Designing a minibinder for a bacterial Ig-like domain

The target is a bacterial Ig-like domain-containing protein from a Pseudonocardiales bacterium.

Target sequence: MIQVPLPFGLGGFAISVANVSPTNAAGTVQFKDNGTNIDGPVRVFGGVAVGPFTTLRAGQHSVTAVFTPSDPTKFKSSTSNTVTFRF

Starting binder: SNLSSYEPPKVKQNMVLFALNKNGGGGLSVEEIARIIREALREAVRQAIEEAKEEDPEGVNEEEVIRILEKIIEEITKKAVKEIKKYMKS

The predicted pose of the binder on its target:
Amino acid sequence: MIQVPLPFGLGGFAISVANVSPTNAAGTVQFKDNGTNIDGPVRVFGGVAVGPFTTLRAGQHSVTAVFTPSDPTKFKSSTSNTVTFRF
Amino acid sequence: SNLSSYEPPKVKQNMVLFALNKNGGGGLSVEEIARIIREALREAVRQAIEEAKEEDPEGVNEEEVIRILEKIIEEITKKAVKEIKKYMKS
Repeated sequence: MIQVPLPFGLGGFAISVANVSPTNAAGTVQFKDNGTNIDGPVRVFGGVAVGPFTTLRAGQHSVTAVFTPSDPTKFKSSTSNTVTFRF
Repeated sequence: SNLSSYEPPKVKQNMVLFALNKNGGGGLSVEEIARIIREALREAVRQAIEEAKEEDPEGVNEEEVIRILEKIIEEITKKAVKEIKKYMKS
């Protein structure tokens, strides 16, 4: 974990990196903080999606990543494990 | 016997966290903060690519994926620095 200090009590900020398997599952990933969307969905490249920069308040956070396939006849939507942390 | 296409895609995430603390920047310049963010994000992405290769070694074009993701990393780093500078000024 890298600490980047800010002068106001923002809690912190996070950038999420997701893996989607199998790697040929084309689609997007929507990152959520405590059930609320963090920005919009991001595209998957070679089984990897890099989430947007977001600032998070102090307190408990539960972050999930929701995959939505480009071709829903080939793949289903799915949700990641929950990553829980406190700022 | 490979039935992986019948299962929902597996999604796993790793976080790069930048915790705020009371000592401000700890004496770090904006340039040093930018370097730290970029390096941490590059490492997280490299680890994700390695995990993708372990799960599907022949399905990942590592060089192409790295080139695309490096551009994304730079854009995210620039945005993060801009936002951090904004808060450091106030």

Nothing here was measured: all structures and outcomes are computational predictions.

Problem: Binder leucine 20, in a loop, touches target Gly11 and Gly12 and makes a backbone hydrogen bond to Gly11. How does the mutation leucine 20 to methionine compare with the starting design?

Solution: It ranks better and becomes the running best. Met20 keeps the bond and trades the glycine packing for target Leu6, probably a more rewarding hydrophobic partner.

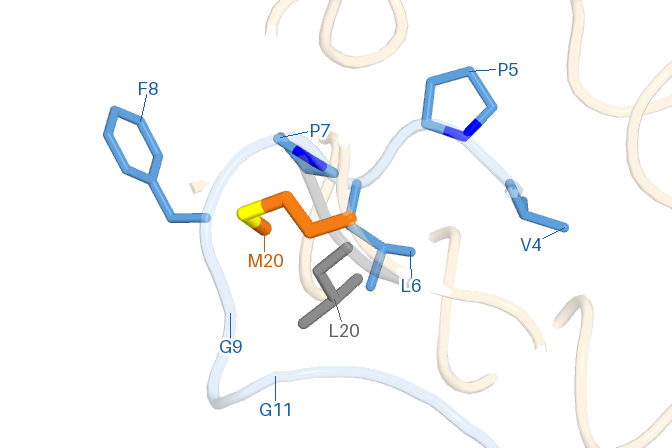
Leucine 20 to methionine near target Leu6 and Gly11, with the old side chain gray, the new one orange and target residues blue. Here and below, any dashes link polar atoms that lie close in one sampled model; only those that persist from model to model count as bonds in the text.

Problem: A candidate combines phenylalanine 18 to methionine in the binder's strand, isoleucine 37 to valine in its first helix, and glutamate 83 to lysine in its second. Phe18 touches target Ile2, Val4 and Phe13, Ile37 has no steady partner, and Glu83 meets target Phe53. What happens?

Solution: The candidate ranks better, and all three mutations carry forward. Met18 retains only target Phe13, Val37 reaches target Phe53, and Lys83 adds a hydrogen bond to Phe53's backbone. Closer engagement of Phe53 may help, but no single mutation can be credited.

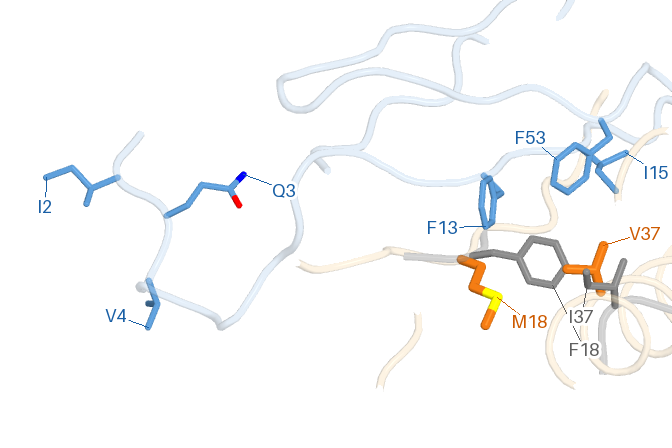
Phenylalanine 18 to methionine and isoleucine 37 to valine, with target Val4, Phe13 and Phe53.

Problem: The binder strand's Gln13 hydrogen-bonds to target Ser16, Ser80 and the backbones of Val63 and Asn81. Its second-helix Leu69 rests against target Phe45 and Val48. What follows from glutamine 13 to asparagine with leucine 69 to methionine?

Solution: The ranking holds about level, so the running best stays. Asn13 keeps the Ser16 bond but loses those to Ser80 and Val63, while Met69 adds target Val50. These conservative changes may offset each other.

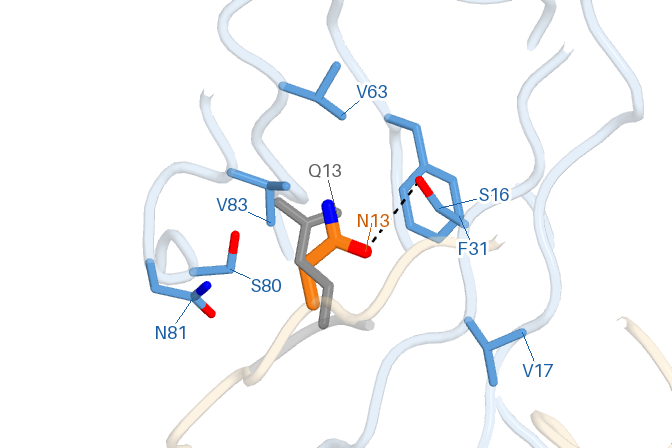
Glutamine 13 to asparagine among target Ser16, Phe31, Ser80 and Asn81.

Problem: Binder Met18 pairs with target Phe13, and first-helix Ile49 grazes target Val48. How does methionine 18 to leucine fare alongside isoleucine 49 to methionine?

Solution: This pair ranks worse and is dropped. Leu18 adds target Val4 and Met49 settles against Val48, but binder hydrogen bonds to target Ser16 and Asn19 disappear, as does binder Val37's contact with target Phe53. The local gains may disturb the wider fit.

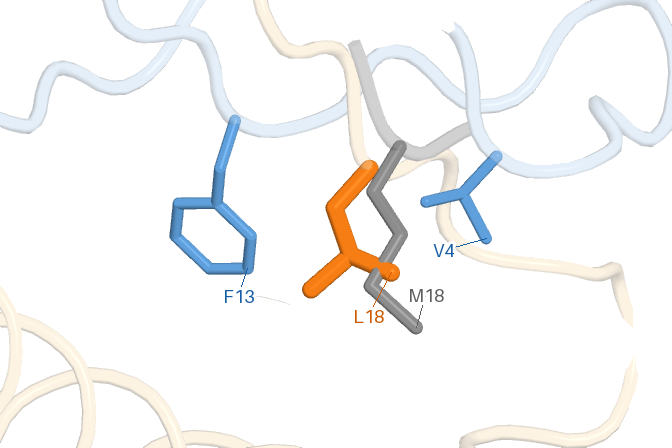
Methionine 18 to leucine beside target Val4 and Phe13.

Problem: In the binder's strand, Lys12 pairs backbones with target Asn19, while Gln13 makes its hydrogen bonds amid target Ala18, Val63 and Val83. What about lysine 12 to arginine with glutamine 13 to lysine?

Solution: The candidate ranks worse and is set aside. Arg12 preserves the pairing, but Lys13 loses the bonds to both target serines. A charge may suit this partly nonpolar site less than an amide, though the arginine could also contribute.

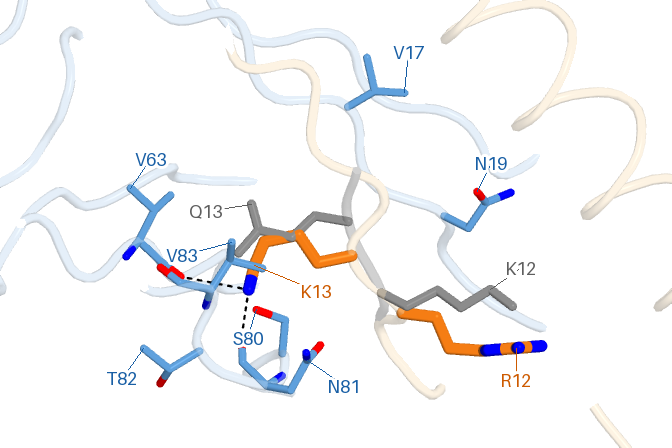
Lysine 12 to arginine and glutamine 13 to lysine, with target Asn19, Val63 and Ser80.

Problem: Tyr6, in the binder's opening loop, only brushes target Lys76. Does tyrosine 6 to isoleucine change the ranking?

Solution: It ranks about the same and is not kept. Ile6 lies against target Phe75 and Lys76, but packing at this edge seems to add little.

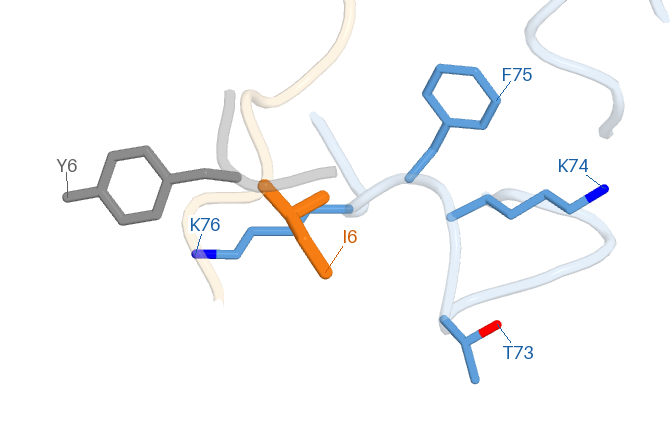
Tyrosine 6 to isoleucine near target Phe75 and Lys76.

Problem: Met15, in the binder's strand, nestles against target Ser16, Val63, Val83 and Phe85. What does methionine 15 to glutamate do?

Solution: It ranks worse, so methionine stays. Glu15 makes a backbone bond to target Val17 but loses all that packing, and binder Leu17 leaves target Ala14 and Phe87. A carboxylate is probably a poor match for this hydrophobic patch.

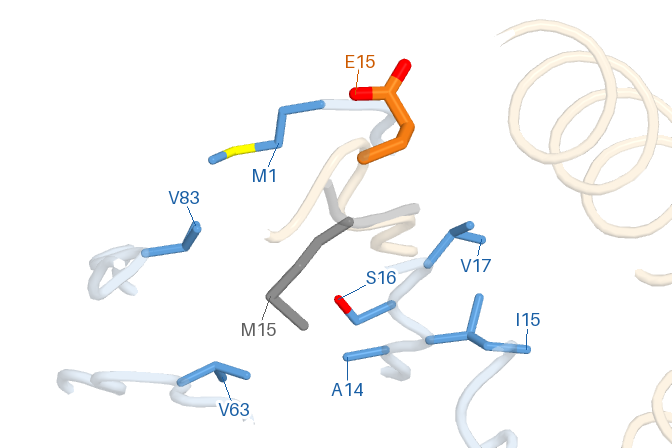
Methionine 15 to glutamate, with target Val17, Val63 and Val83.

Problem: The binder's first-helix Glu55 hydrogen-bonds to target Ser21, and its second-helix Val65 touches target Phe45 and Gly46. Where does glutamate 55 to aspartate with valine 65 to lysine land?

Solution: It ranks worse than the running best and is discarded. The shorter Asp55 loses the hydrogen bond, and Lys65 keeps only Phe45. Lost reach or a charge beside the ring could be responsible.

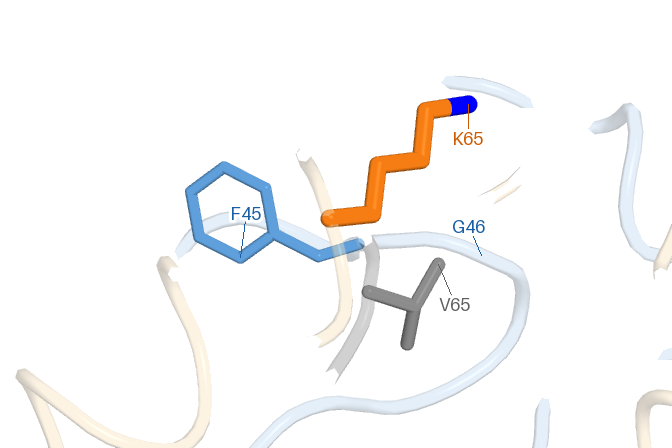
Valine 65 to lysine beside target Phe45 and Gly46.

Problem: On the binder's second helix, Ile76 touches target Val50 and Phe53, and Lys83 bonds to Phe53's backbone. What comes of isoleucine 76 to tyrosine with lysine 83 to leucine?

Solution: The candidate ranks far worse and goes no further. Tyr76 spreads onto target Ile15, Gly51 and Pro52, while Leu83 gains target Phe13 and Thr55 but loses the hydrogen bond. Binder Leu69 and Ile72 leave target Phe45, suggesting that the bulky ring may displace the helix, though neither mutation is tested alone.

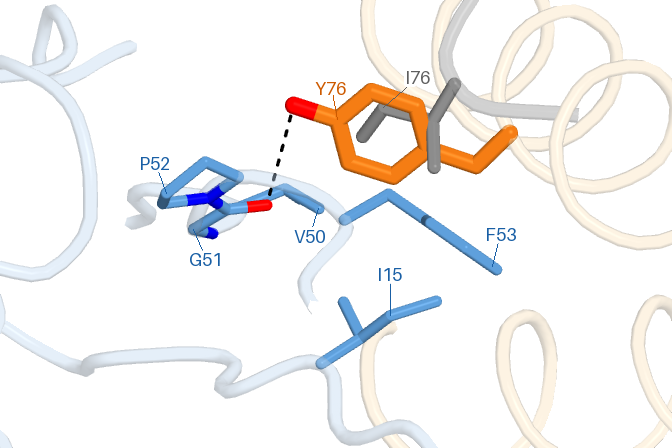
Isoleucine 76 to tyrosine among target Ile15, Val50, Gly51 and Phe53.

Problem: Binder Ser5, in the opening loop, skims target Lys76, and first-helix Ala40 has no steady contact. What is the effect of serine 5 to asparagine with alanine 40 to glutamate?

Solution: The ranking is essentially unchanged, and neither is kept. Asn5 only grazes the target and Glu40 finds no lasting partner, which likely explains the indifference.

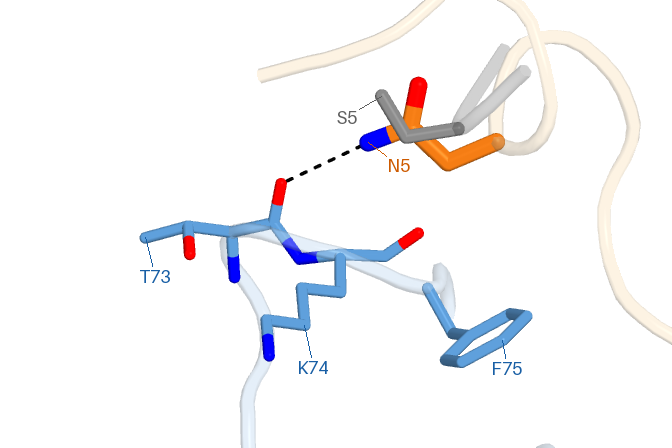
Serine 5 to asparagine near target Thr73, Lys74 and Phe75.

Problem: The binder strand's Lys10 and Asn14 pair backbones with target Ser21 and Val17, respectively. How does lysine 10 to glycine with asparagine 14 to histidine rank?

Solution: It comes out about even, leaving the running best in place. Both pairings survive, and His14 also touches Val17 and hydrogen-bonds to target Asn19. The backbone seems to matter most here.

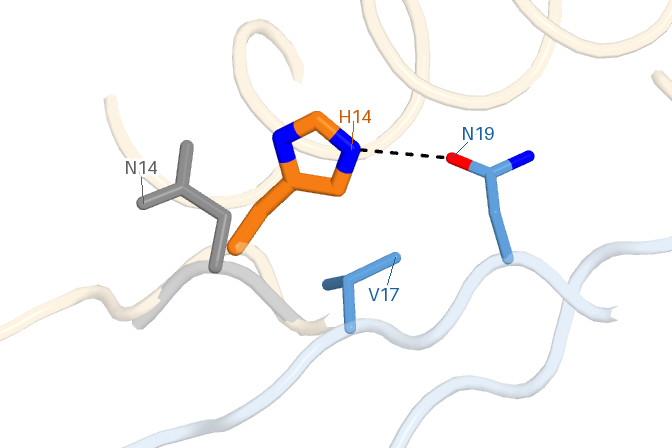
Asparagine 14 to histidine beside target Val17 and Asn19.

Problem: Binder Pro9, just before the strand, sits against target Ala25, Phe67 and Phe75, with a backbone bond to Ser78. First-helix Ala52 lightly touches target Asn19, Thr23 and Gly46. What happens with proline 9 to aspartate and alanine 52 to asparagine?

Solution: This candidate ranks far worse and is dropped. Asp9 loses the packing and the bond, although Asn52 gains hydrogen bonds to target Asn19 and Gly47. Removing a rigid, nonpolar ring from an aromatic patch is the likelier cause, but Asn52 may share the responsibility.

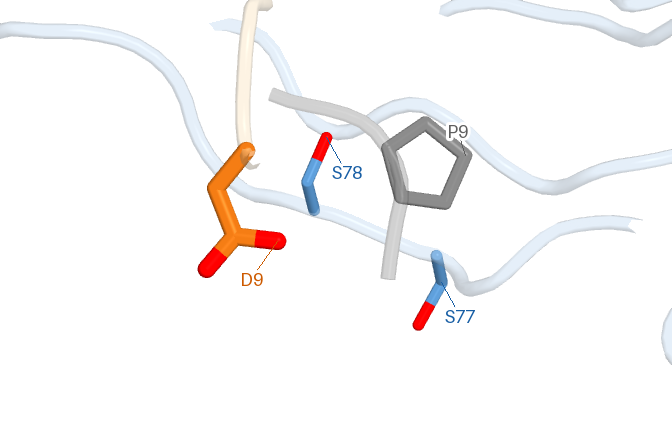
Proline 9 to aspartate near target Ser77 and Ser78, with the old binder laid onto the new pose.

Problem: Binder Ser5 skims target Lys76, Lys12 pairs with target Asn19, and Ile76 touches target Val50 and Phe53. How do serine 5 to lysine, lysine 12 to arginine and isoleucine 76 to threonine fare together?

Solution: They rank worse, and none carries forward. Lys5 stays marginal, Arg12 keeps the pairing, and Thr76 exchanges its partners for target Ile15. Threonine may be too small and polar, although Arg12 has now appeared in two worse candidates.

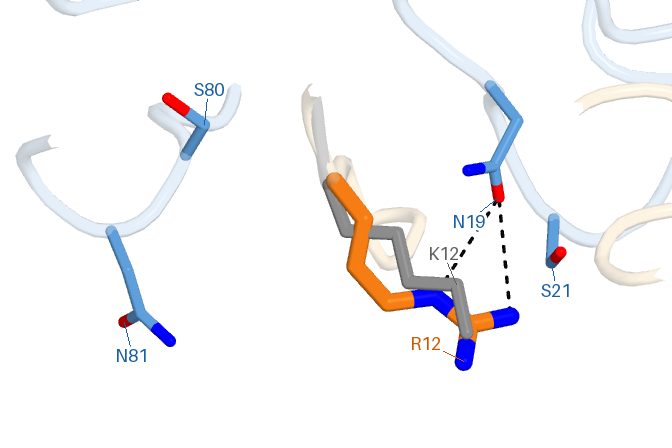
Lysine 12 to arginine, with target Asn19 and Ser21.

Problem: Binder Val37 touches target Phe53. What does valine 37 to isoleucine, restoring the starting residue, do?

Solution: It makes no clear difference, and valine stays. Ile37 keeps Phe53 and adds target Phe13. Either branched side chain appears to fit, so the earlier gain probably owes more to binder position 18 or 83.

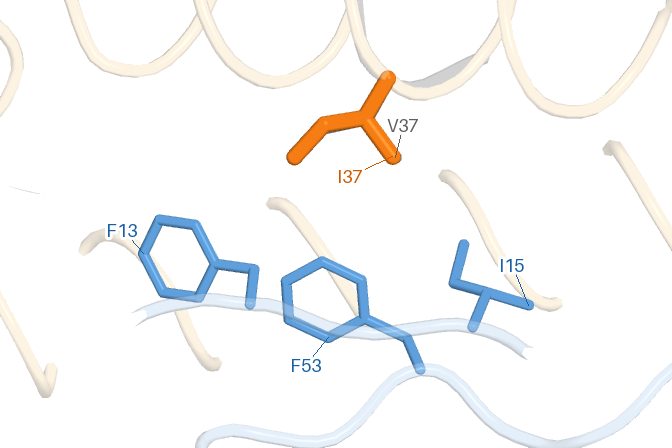
Valine 37 to isoleucine, with target Phe13, Ile15 and Phe53.

Problem: Val60, in the loop between the binder's helices, touches target Thr23. How does valine 60 to glutamine compare?

Solution: The two rank about equally, so valine remains. Gln60 has no steady partner, suggesting that the lost contact is dispensable.

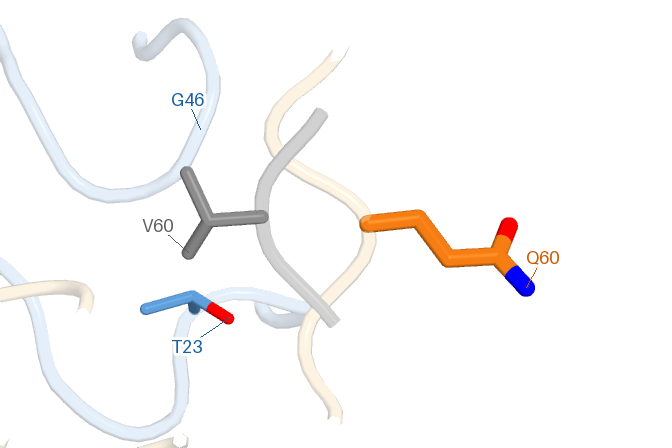
Valine 60 to glutamine near target Thr23 and Gly46.

Problem: The binder strand's Val16 pairs backbones with target Ile15, and first-helix Ala44 just reaches target Val17. What results from valine 16 to phenylalanine with alanine 44 to methionine?

Solution: The candidate ranks better and becomes the running best. Phe16 keeps the pairing and leans against target Phe13 and Ile15, while Met44 covers target Ile15, Ser16 and Val17. Binder Lys83 gains a salt bridge to target Asp39, though binder Gln13 loses its Ser16 bond. The larger side chains probably fill hydrophobic space, but their shares are unknown.

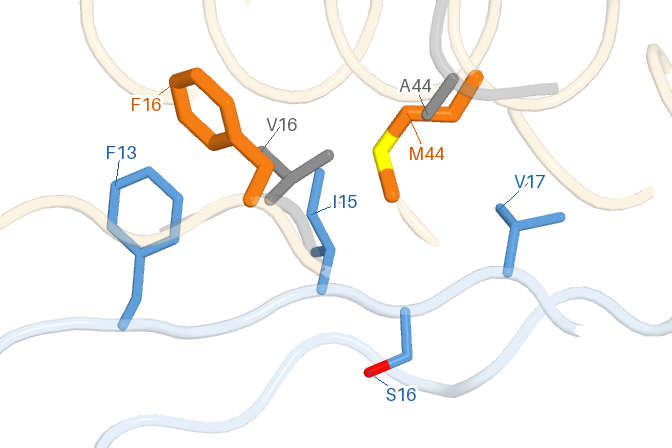
Valine 16 to phenylalanine and alanine 44 to methionine over target Phe13, Ile15, Ser16 and Val17.

This candidate is the overall best and ranks far better than the start, with a confidently predicted interface. It carries Phe16, Met18, Met20, Val37, Met44 and Lys83.

Final binder: SNLSSYEPPKVKQNMFLMAMNKNGGGGLSVEEIARIVREALREMVRQAIEEAKEEDPEGVNEEEVIRILEKIIEEITKKAVKKIKKYMKS

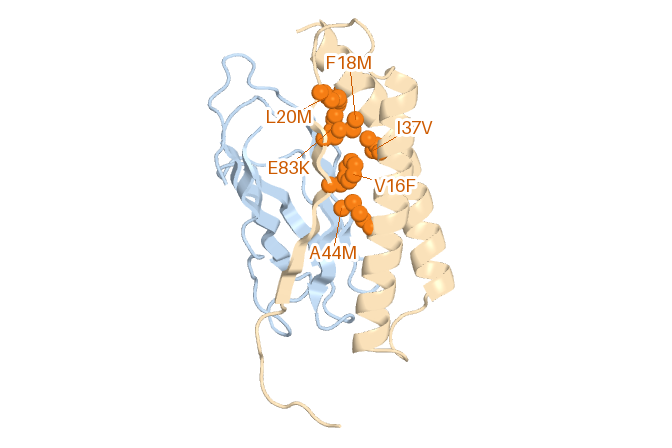
The whole final complex, with the target pale blue, the binder pale orange and side chains that differ from the start as orange spheres.

The predictions favor a binder strand paired along the target from Gly11 to Ser21, flanked by hydrophobic packing. On the binder, they favor proline at 9 against target Phe67 and Phe75, a neutral amide at 13, methionine at 15 against target Val63, Val83 and Phe85, and methionine at 20. Binder Phe16 and Met44 together cover the target's Phe13 to Val17 stretch. Near target Phe53, they favor valine or isoleucine at binder position 37, isoleucine at 76 and lysine at 83, while binder Glu55 reaches target Ser21.

They disfavor glutamate at binder position 15 and, less certainly because the mutations came in combination, charges at 9, 13 or 65, a shorter acid at 55, and tyrosine or threonine at 76. Extra contacts alone are a poor guide, especially when established ones are lost elsewhere.